The target is a bacterial peptidoglycan binding-like domain-containing protein, possibly a single domain of it.

Target sequence: MSAYEHNSDKFGYLNLEDFEHVQKALSELGFDPGKIDGKDGPNTQKAVREFQASASIKIDGIVGPQTRQSLVEELDRRSQDEAAS

Starting nanobody, numbered sequentially along the chain: QVQLQESGGGLVQAGGSLRLSCAASGQTSRLRIMGWFRQAPGKEREFVALINLRDGGAYYADSVQGRFTISRDNAETTVYLQMNSLKPEDTAVYYCAATPGLAGFSSSGWSYWGQGTQVTVSS

Backbone model:
């Protein structure tokens, strides 16, 4: 399994090697990427910067390994909310 | 379990200033992000500002950039919104929000919410 895969009842299957799935992850987490079309447009770049700011990682608008890892970690955390509460 | 309590709202003339406070209590050690949203009558709740509690990084909606400053208390989980050069369009109920996770400019993704404090800016 890729280090950037997530699978849960709440969010379904996401593989963040796929840029369209990165956009879906951003949207599910409340970071509006605009169109979820697999293309790195201005709205997606803005959403990535917002996510990076929130995650305290380098704010460069680039979806690299650290951004992908942080996205998976937050998806995992939220899929566990029901058990914690 | 986190409780958020806003204070500092009120009536102010255009061009004036107000400082809002939001005190977090309960299990606050896990909180990562705090922020402010606002809602004017007939409009959707809109993002105003956020601060990352680990490093103090702050981000603002375009409509308030340069006029509002979000900050935090180093010793306690309290954040402030300093609002300068207020305009009538800043009139809204201001809500404090917080989350142990990560959050963006949409109200979804924020785990905890305050009751709101009214800010009214008269012309």
């Amino acid at each position: 399994m890729s280090a950037y895969e997530h699978n849960s009842d709440k969010f379904g299957y996401l593989n963040l090697e796929d840029f369209e799935h990165v956009q879906k992850a951003l949207s599910e987490l409340g970071f509006d990427p605009g169109k979820i079309d697999g293309k790195d447009g201005p709205n997606t770049q803005k959403a990535v910067r917002e996510f990076q700011a929130s995650a305290s990682i380098k704010i460069d608008g680039i979806v690299g390994p650290q951004t992908r890892q942080s996205l998976v970690e937050e998806l995992d955390r939220r899929s566990q909310d029901e058990a914690a509460s | 379990q986190v409780q958020l309590q806003e204070s500092g709202g009120g009536l102010v003339q255009a061009g004036g200033s107000l400082r809002l406070s939001c005190a977090a209590s309960g299990q606050t050690s896990r909180l990562r992000i705090m922020g402010w949203f606002r809602q004017a009558p007939g409009k959707e709740r809109e993002f105003v500002a956020l601060i990352n509690l680990r490093d103090g990084g702050a981000y603002y909606a375009d409509s308030v950039q340069g006029r509002f400053t979000i900050s935090r208390d180093n010793a306690e989980t309290t954040v402030y919104l300093q609002m300068n050069s207020l305009k009538p369009e800043d009139t809204a109920v201001y809500y404090c929000a917080a989350t142990p996770g990560l959050a963006g400019f949409s109200s979804s993704g924020w785990s905890y919410w305050g009751q709101g404090t009214q800010v009214t800016v008269s012309s």

All structures and effects on binding here are computed predictions, and none has been measured.

With G104V and S108A, both in the binder's CDR3, predicted binding weakens. Originally, G104 only grazes target F31 and E50, and S108 grazes target G30. The variant cannot be placed reliably on the target, so there are no new contacts to read and neither change can be singled out.

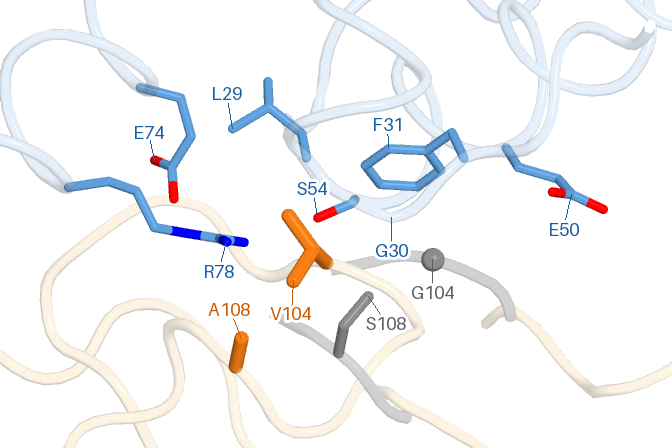
G104V and S108A near target G30, F31 and E50, with old side chains in gray, new ones in orange and target residues in blue. In every panel, a dashed line is a polar contact in that particular model; the text follows the consensus of the predictions, so the two can differ.

Bearing I33E in CDR1 and S106H in CDR3, the binder is predicted to bind less strongly. In the parent sequence, I33 rests against target S54, while S106 lies at the edge of target G30. No dependable binding geometry emerges for the variant. Putting a charge where a nonpolar side chain meets the target may be costly, though the larger histidine could also contribute.

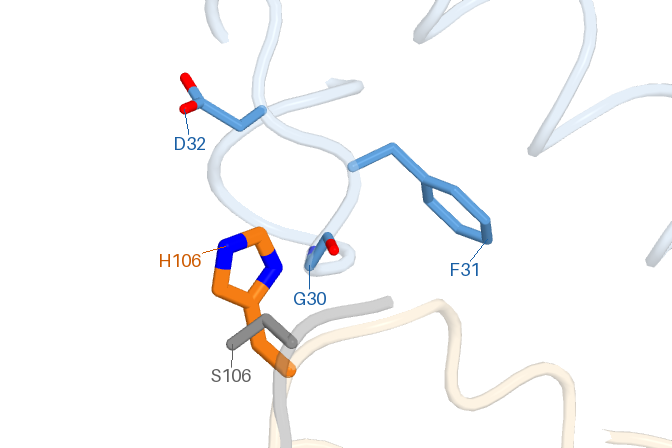
S106H beside target G30, F31 and D32.

Predicted affinity after I33L and G109S is greatly improved. Binder L33 sits against target S54 as isoleucine did, and the faint contact at CDR3 position 109 moves from target R78 to G30. Binder L50 now also meets target S54, while hydrogen bonds from binder N52 to target S56 and from the binder A103 backbone to target S54 disappear. A snugger nonpolar fit around that serine may help, but the contacts do not fully explain so large a gain, and the two changes are not tested apart. Both enter the parent sequence.

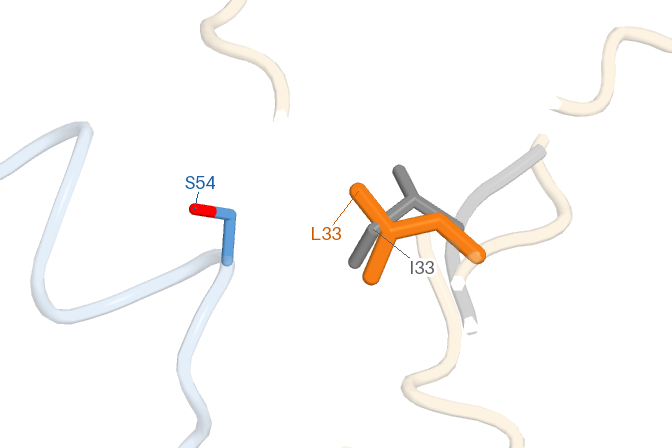
I33L against target S54.

Compared with the parent sequence, R32Y in CDR1 is computed to be negative for binding. Binder R32 forms a salt bridge with target E74, despite lying near the positive target R77. Tyrosine keeps no lasting contact. The binder A103 backbone regains its hydrogen bond to target S54, but this apparently does not make up for the lost charge pair.

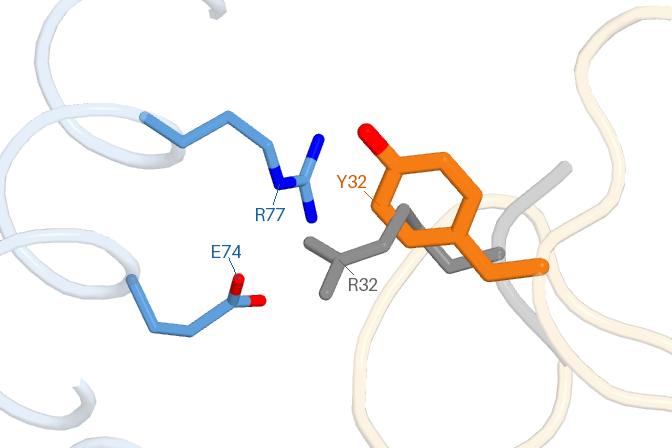
R32Y near target E74 and R77.

Against the target, the G101N form is predicted to perform better than the parent sequence. This CDR3 glycine only brushes target E74. Asparagine hydrogen-bonds to target R77 and R78 and lies along R78, and the backbone of binder P100 gains a hydrogen bond to target R77. A polar side chain seems to make use of a charged helix surface that glycine leaves unengaged. G101N is carried forward.

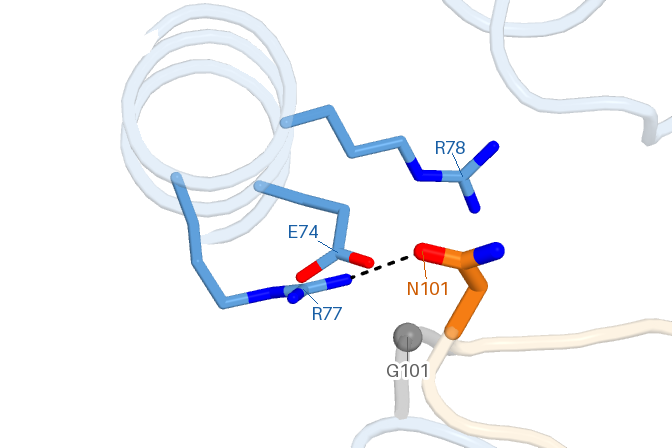
G101N with target E74, R77 and R78.

The predicted binding outcome for R54T with N101R, relative to the parent sequence, is a gain. In CDR2, binder R54 has only a marginal contact with target A55, and threonine has no persistent one. Binder R101 gives up the asparagine's hydrogen bonds, and the P100 bond goes too, but it stays against target R78 and reaches target D81 to form a salt bridge. That pairing may outweigh the nearby positive charges of target K10 and R78, although R54T could share the credit. Both changes are kept.

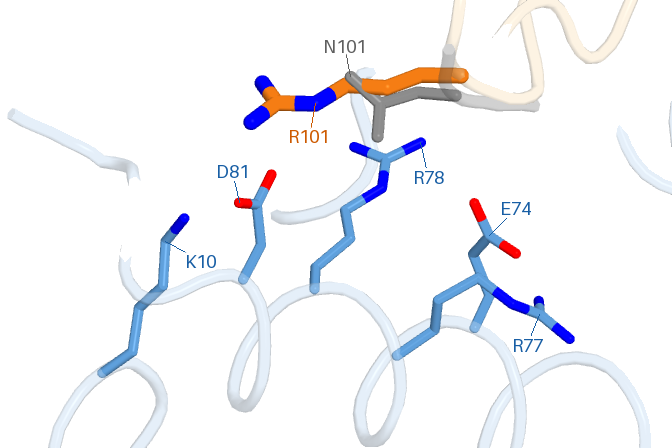
N101R among target K10, R77, R78 and D81.

With G104L, modelled binding weakens sharply. The binder's glycine lies just within reach of target F31 and E50, and with leucine the complex no longer settles into a credible arrangement. Together with the earlier valine variant, this suggests that the loop has little room here or needs a backbone shape that glycine allows.

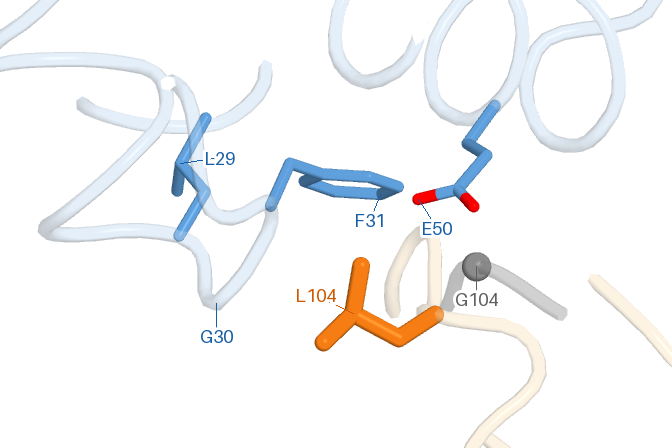
G104L near target L29, G30, F31 and E50.

Bearing R101D and L102H, the binder is expected to bind far less strongly. In the parent sequence, R101 pairs with target D81, while L102 nestles among target F51, S54, A55 and E74 and hydrogen-bonds through its backbone to target R78. The variant's position on the target is uncertain. Aspartate could repel D81, and polar histidine could be a poor match for the leucine's partly hydrophobic site; either might account for the loss.

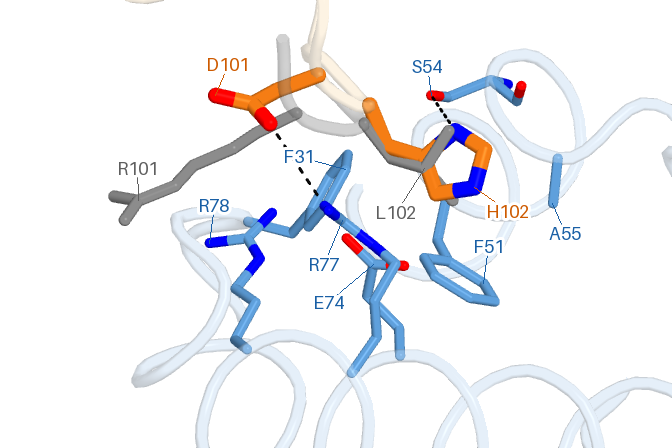
R101D and L102H with target F51, S54, A55, E74 and R78.

Computed affinity after R32Y and R101Y is reduced. Binder R32 loses its salt bridge to target E74 and its close contact with target R77, leaving a tyrosine that only skims target S54 and R77. Binder Y101 still leans on target R78 but replaces the salt bridge to D81 with a hydrogen bond, and the backbone bond from binder P100 to target R77 returns. Since R32Y is already unfavorable alone in an earlier parent sequence, the effect of Y101 remains unclear.

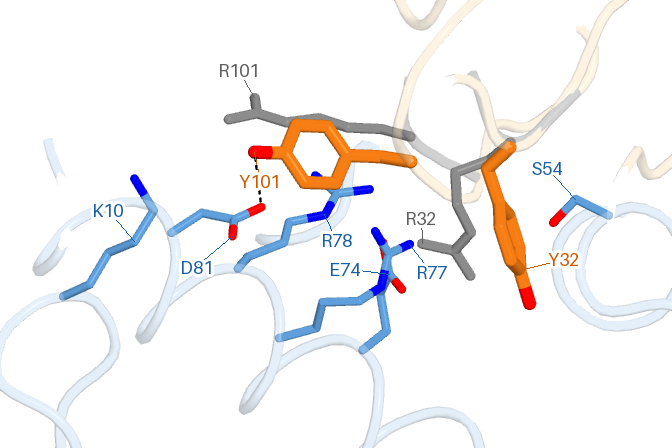
R32Y and R101Y with target S54, E74, R77, R78 and D81.

Set against the parent sequence, L33I with L50D is computed to be strongly negative for binding. Both binder leucines, in CDR1 and CDR2, press against target S54, and the variant finds no reliable fit. Isoleucine at 33 is compatible with a bound complex in the starting design, which casts suspicion on burying a charge at 50. However, the reversion may also undo part of the earlier gain.

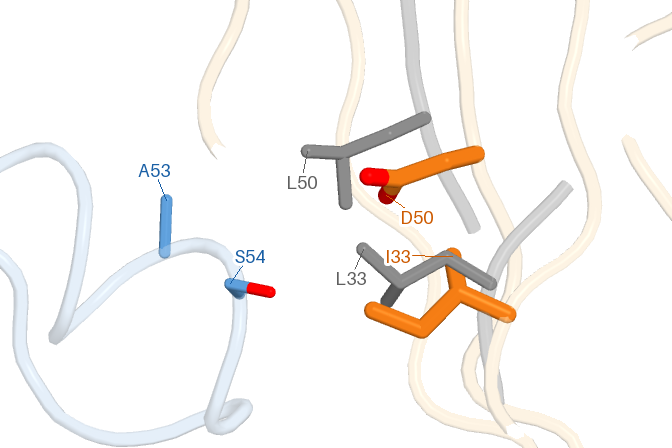
L33I and L50D beside target A53 and S54.

The L33H and F105T form is predicted to perform far worse than the parent sequence. Binder L33 covers target S54, while F105 in CDR3 lies over target E50 and A53 and makes a backbone hydrogen bond to E50. The variant yields no trustworthy complex. Both changes make a hydrophobic contact more polar, a plausible cause that cannot be assigned to either alone.

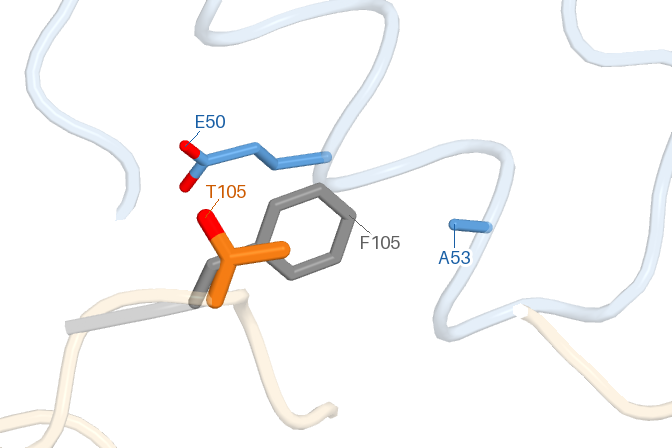
F105T near target E50 and A53, with the variant laid onto the earlier design's pose.

For D55E with L102I, the expected binding outcome is a loss. In CDR2, binder D55 hydrogen-bonds to target S56, whereas the longer glutamate merely rests against it. Binder I102 keeps the leucine's contacts and adds target F31, and the backbones of binder G57 and A103 gain hydrogen bonds to target S56 and S54, respectively. The added contacts do not explain a decline; the missing aspartate bond or isoleucine's different branching might.

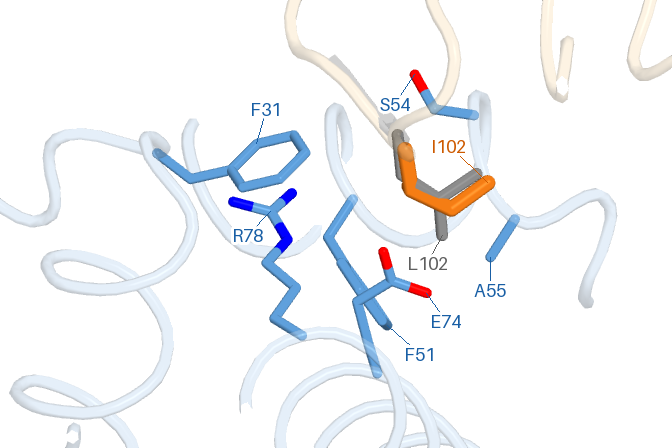
L102I among target F31, F51, S54, A55, E74 and R78.

With F105L, predicted binding weakens. Leucine preserves the binder's backbone hydrogen bond and side-chain contact with target E50 but no longer reaches target A53. Hydrophobicity alone seems insufficient, and the broad phenyl ring probably covers this stretch of helix better.

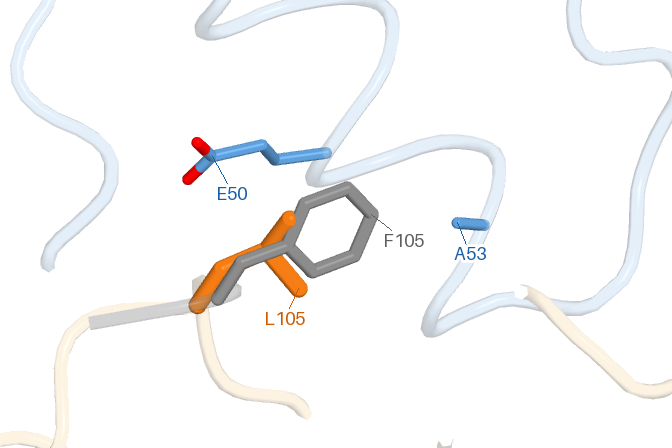
F105L beside target E50 and A53.

Bearing D55K and Y59R in CDR2, the binder is modelled as binding much less strongly. Binder K55 touches target S56 without the aspartate's hydrogen bond. Binder R59 retains the tyrosine's contacts with target A53 and I59 and adds a hydrogen bond to the target I57 backbone, while the binder G57 backbone bonds to target S56. Losing the aspartate bond again accompanies a decline, and a charged arginine may suit the nonpolar patch less well than an aromatic ring does.

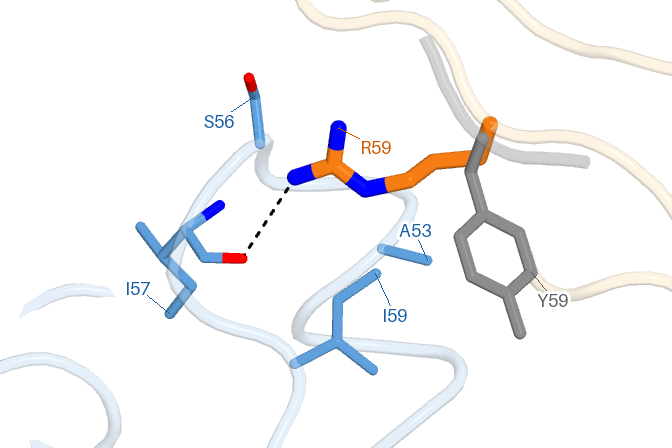
Y59R with target A53, S56, I57 and I59.

Predicted affinity after R30F and R32L is reduced. These CDR1 arginines form salt bridges, R30 with target D81 and R32 with target E74. Phenylalanine makes no stable contact, and leucine only brushes target E74 and R77. Nonpolar side chains appear to be poor substitutes opposite this charged helix, though the cost of R30F alone is unknown.

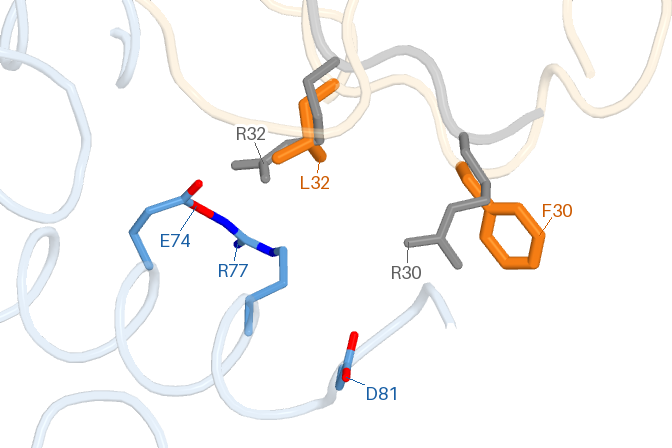
R30F and R32L near target E74, R77 and D81.

Relative to the parent sequence, F105W is computed to be negative for binding. The binder's tryptophan lies against target R49 and E50, giving up both the contact with target A53 and the backbone hydrogen bond to E50. With both a smaller and a larger side chain losing A53, phenylalanine's particular shape seems to matter.

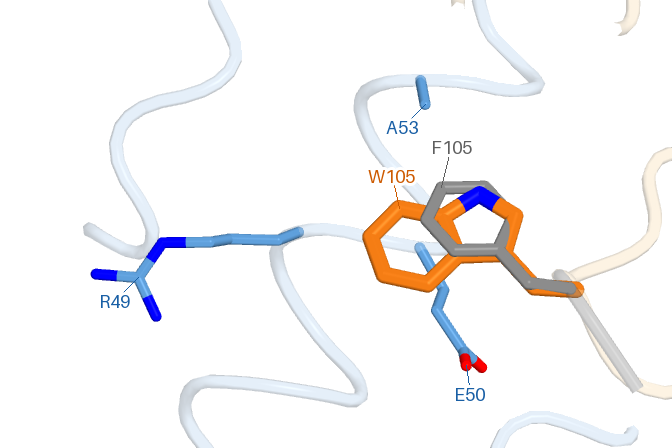
F105W with target R49, E50 and A53.

The L102G form is expected to perform much worse than the parent sequence. Glycine removes the binder side chain that sits among target F51, S54, A55 and E74, and no convincing bound arrangement remains. Because this change comes alone, it points to L102 as an anchor, although added loop flexibility may also contribute.

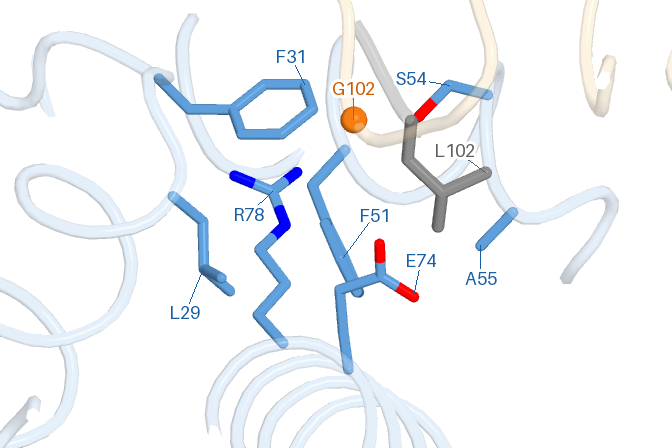
L102G near target F51, S54, A55 and E74, with the variant laid onto the earlier design's pose.

For L50Y with L102V, the predicted binding outcome is a large loss. Binder Y50 trades the leucine's nonpolar contact with target S54 for a hydrogen bond to that residue's backbone. Binder V102 keeps the leucine's partners, adding target F31 and a backbone bond to target E74. Elsewhere, binder N52 gains hydrogen bonds to target S56 and the A53 backbone, and binder R32 leaves target E74 and R77 for the S54 backbone. The new bonds apparently do not compensate for the lost salt bridge and altered fit.

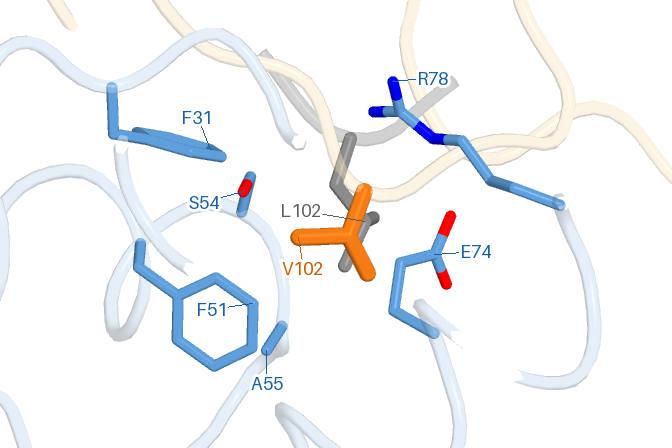
L102V among target F31, F51, S54, A55, E74 and R78.

With N52T and F105G, computed binding weakens markedly. Binder N52 in CDR2 hydrogen-bonds to the target S54 backbone and rests on target S56, while threonine only grazes target A53, S56 and I59. Glycine at 105 loses the hold on target E50 and A53. The binder shifts position, and its R32 no longer lies against target R77. Removing supports from both loops probably lets it slide.

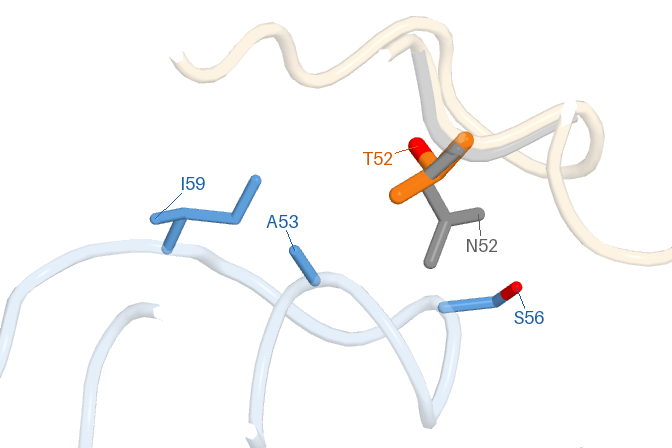
N52T near target A53, S56 and I59, with the old binder laid onto the new pose.

The best design overall carries I33L, R54T, G101R and G109S. Its interface is modelled with confidence, and it is predicted to bind far better than the starting nanobody.

Final sequence: QVQLQESGGGLVQAGGSLRLSCAASGQTSRLRLMGWFRQAPGKEREFVALINLTDGGAYYADSVQGRFTISRDNAETTVYLQMNSLKPEDTAVYYCAATPRLAGFSSSSWSYWGQGTQVTVSS

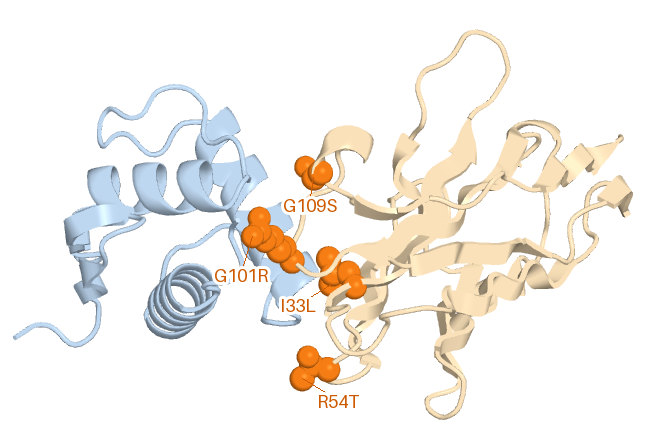
The whole final complex, with the target in pale blue, the binder in pale orange and side chains that differ from the start as orange spheres.

Against this target, the predictions favor a hydrophobic center supported by specific polar contacts. The clearest evidence, from single changes, is for leucine at binder position 102 against target F51, S54, A55 and E74, phenylalanine at 105 across target E50 and A53, glycine at 104, and arginine at 32 paired with target E74. Position 101 benefits from a polar side chain that reaches target R78, and the best design uses an arginine that also pairs with target D81.

Combined changes give less direct support for leucines at binder positions 33 and 50 over target S54, arginine at 30 facing target D81, and tyrosine at 59 on target A53 and I59. They also favor the short hydrogen-bonding side chains of binder N52 and D55, which engage the target S54 backbone and S56, respectively.

The predictions argue against putting charged or polar groups in the hydrophobic center, adding bulk at 104, resizing the side chains at 102 and 105, or giving up the CDR1 salt bridges. New hydrogen bonds are not in themselves a sign of progress, since several variants gain them and are still predicted to bind less well.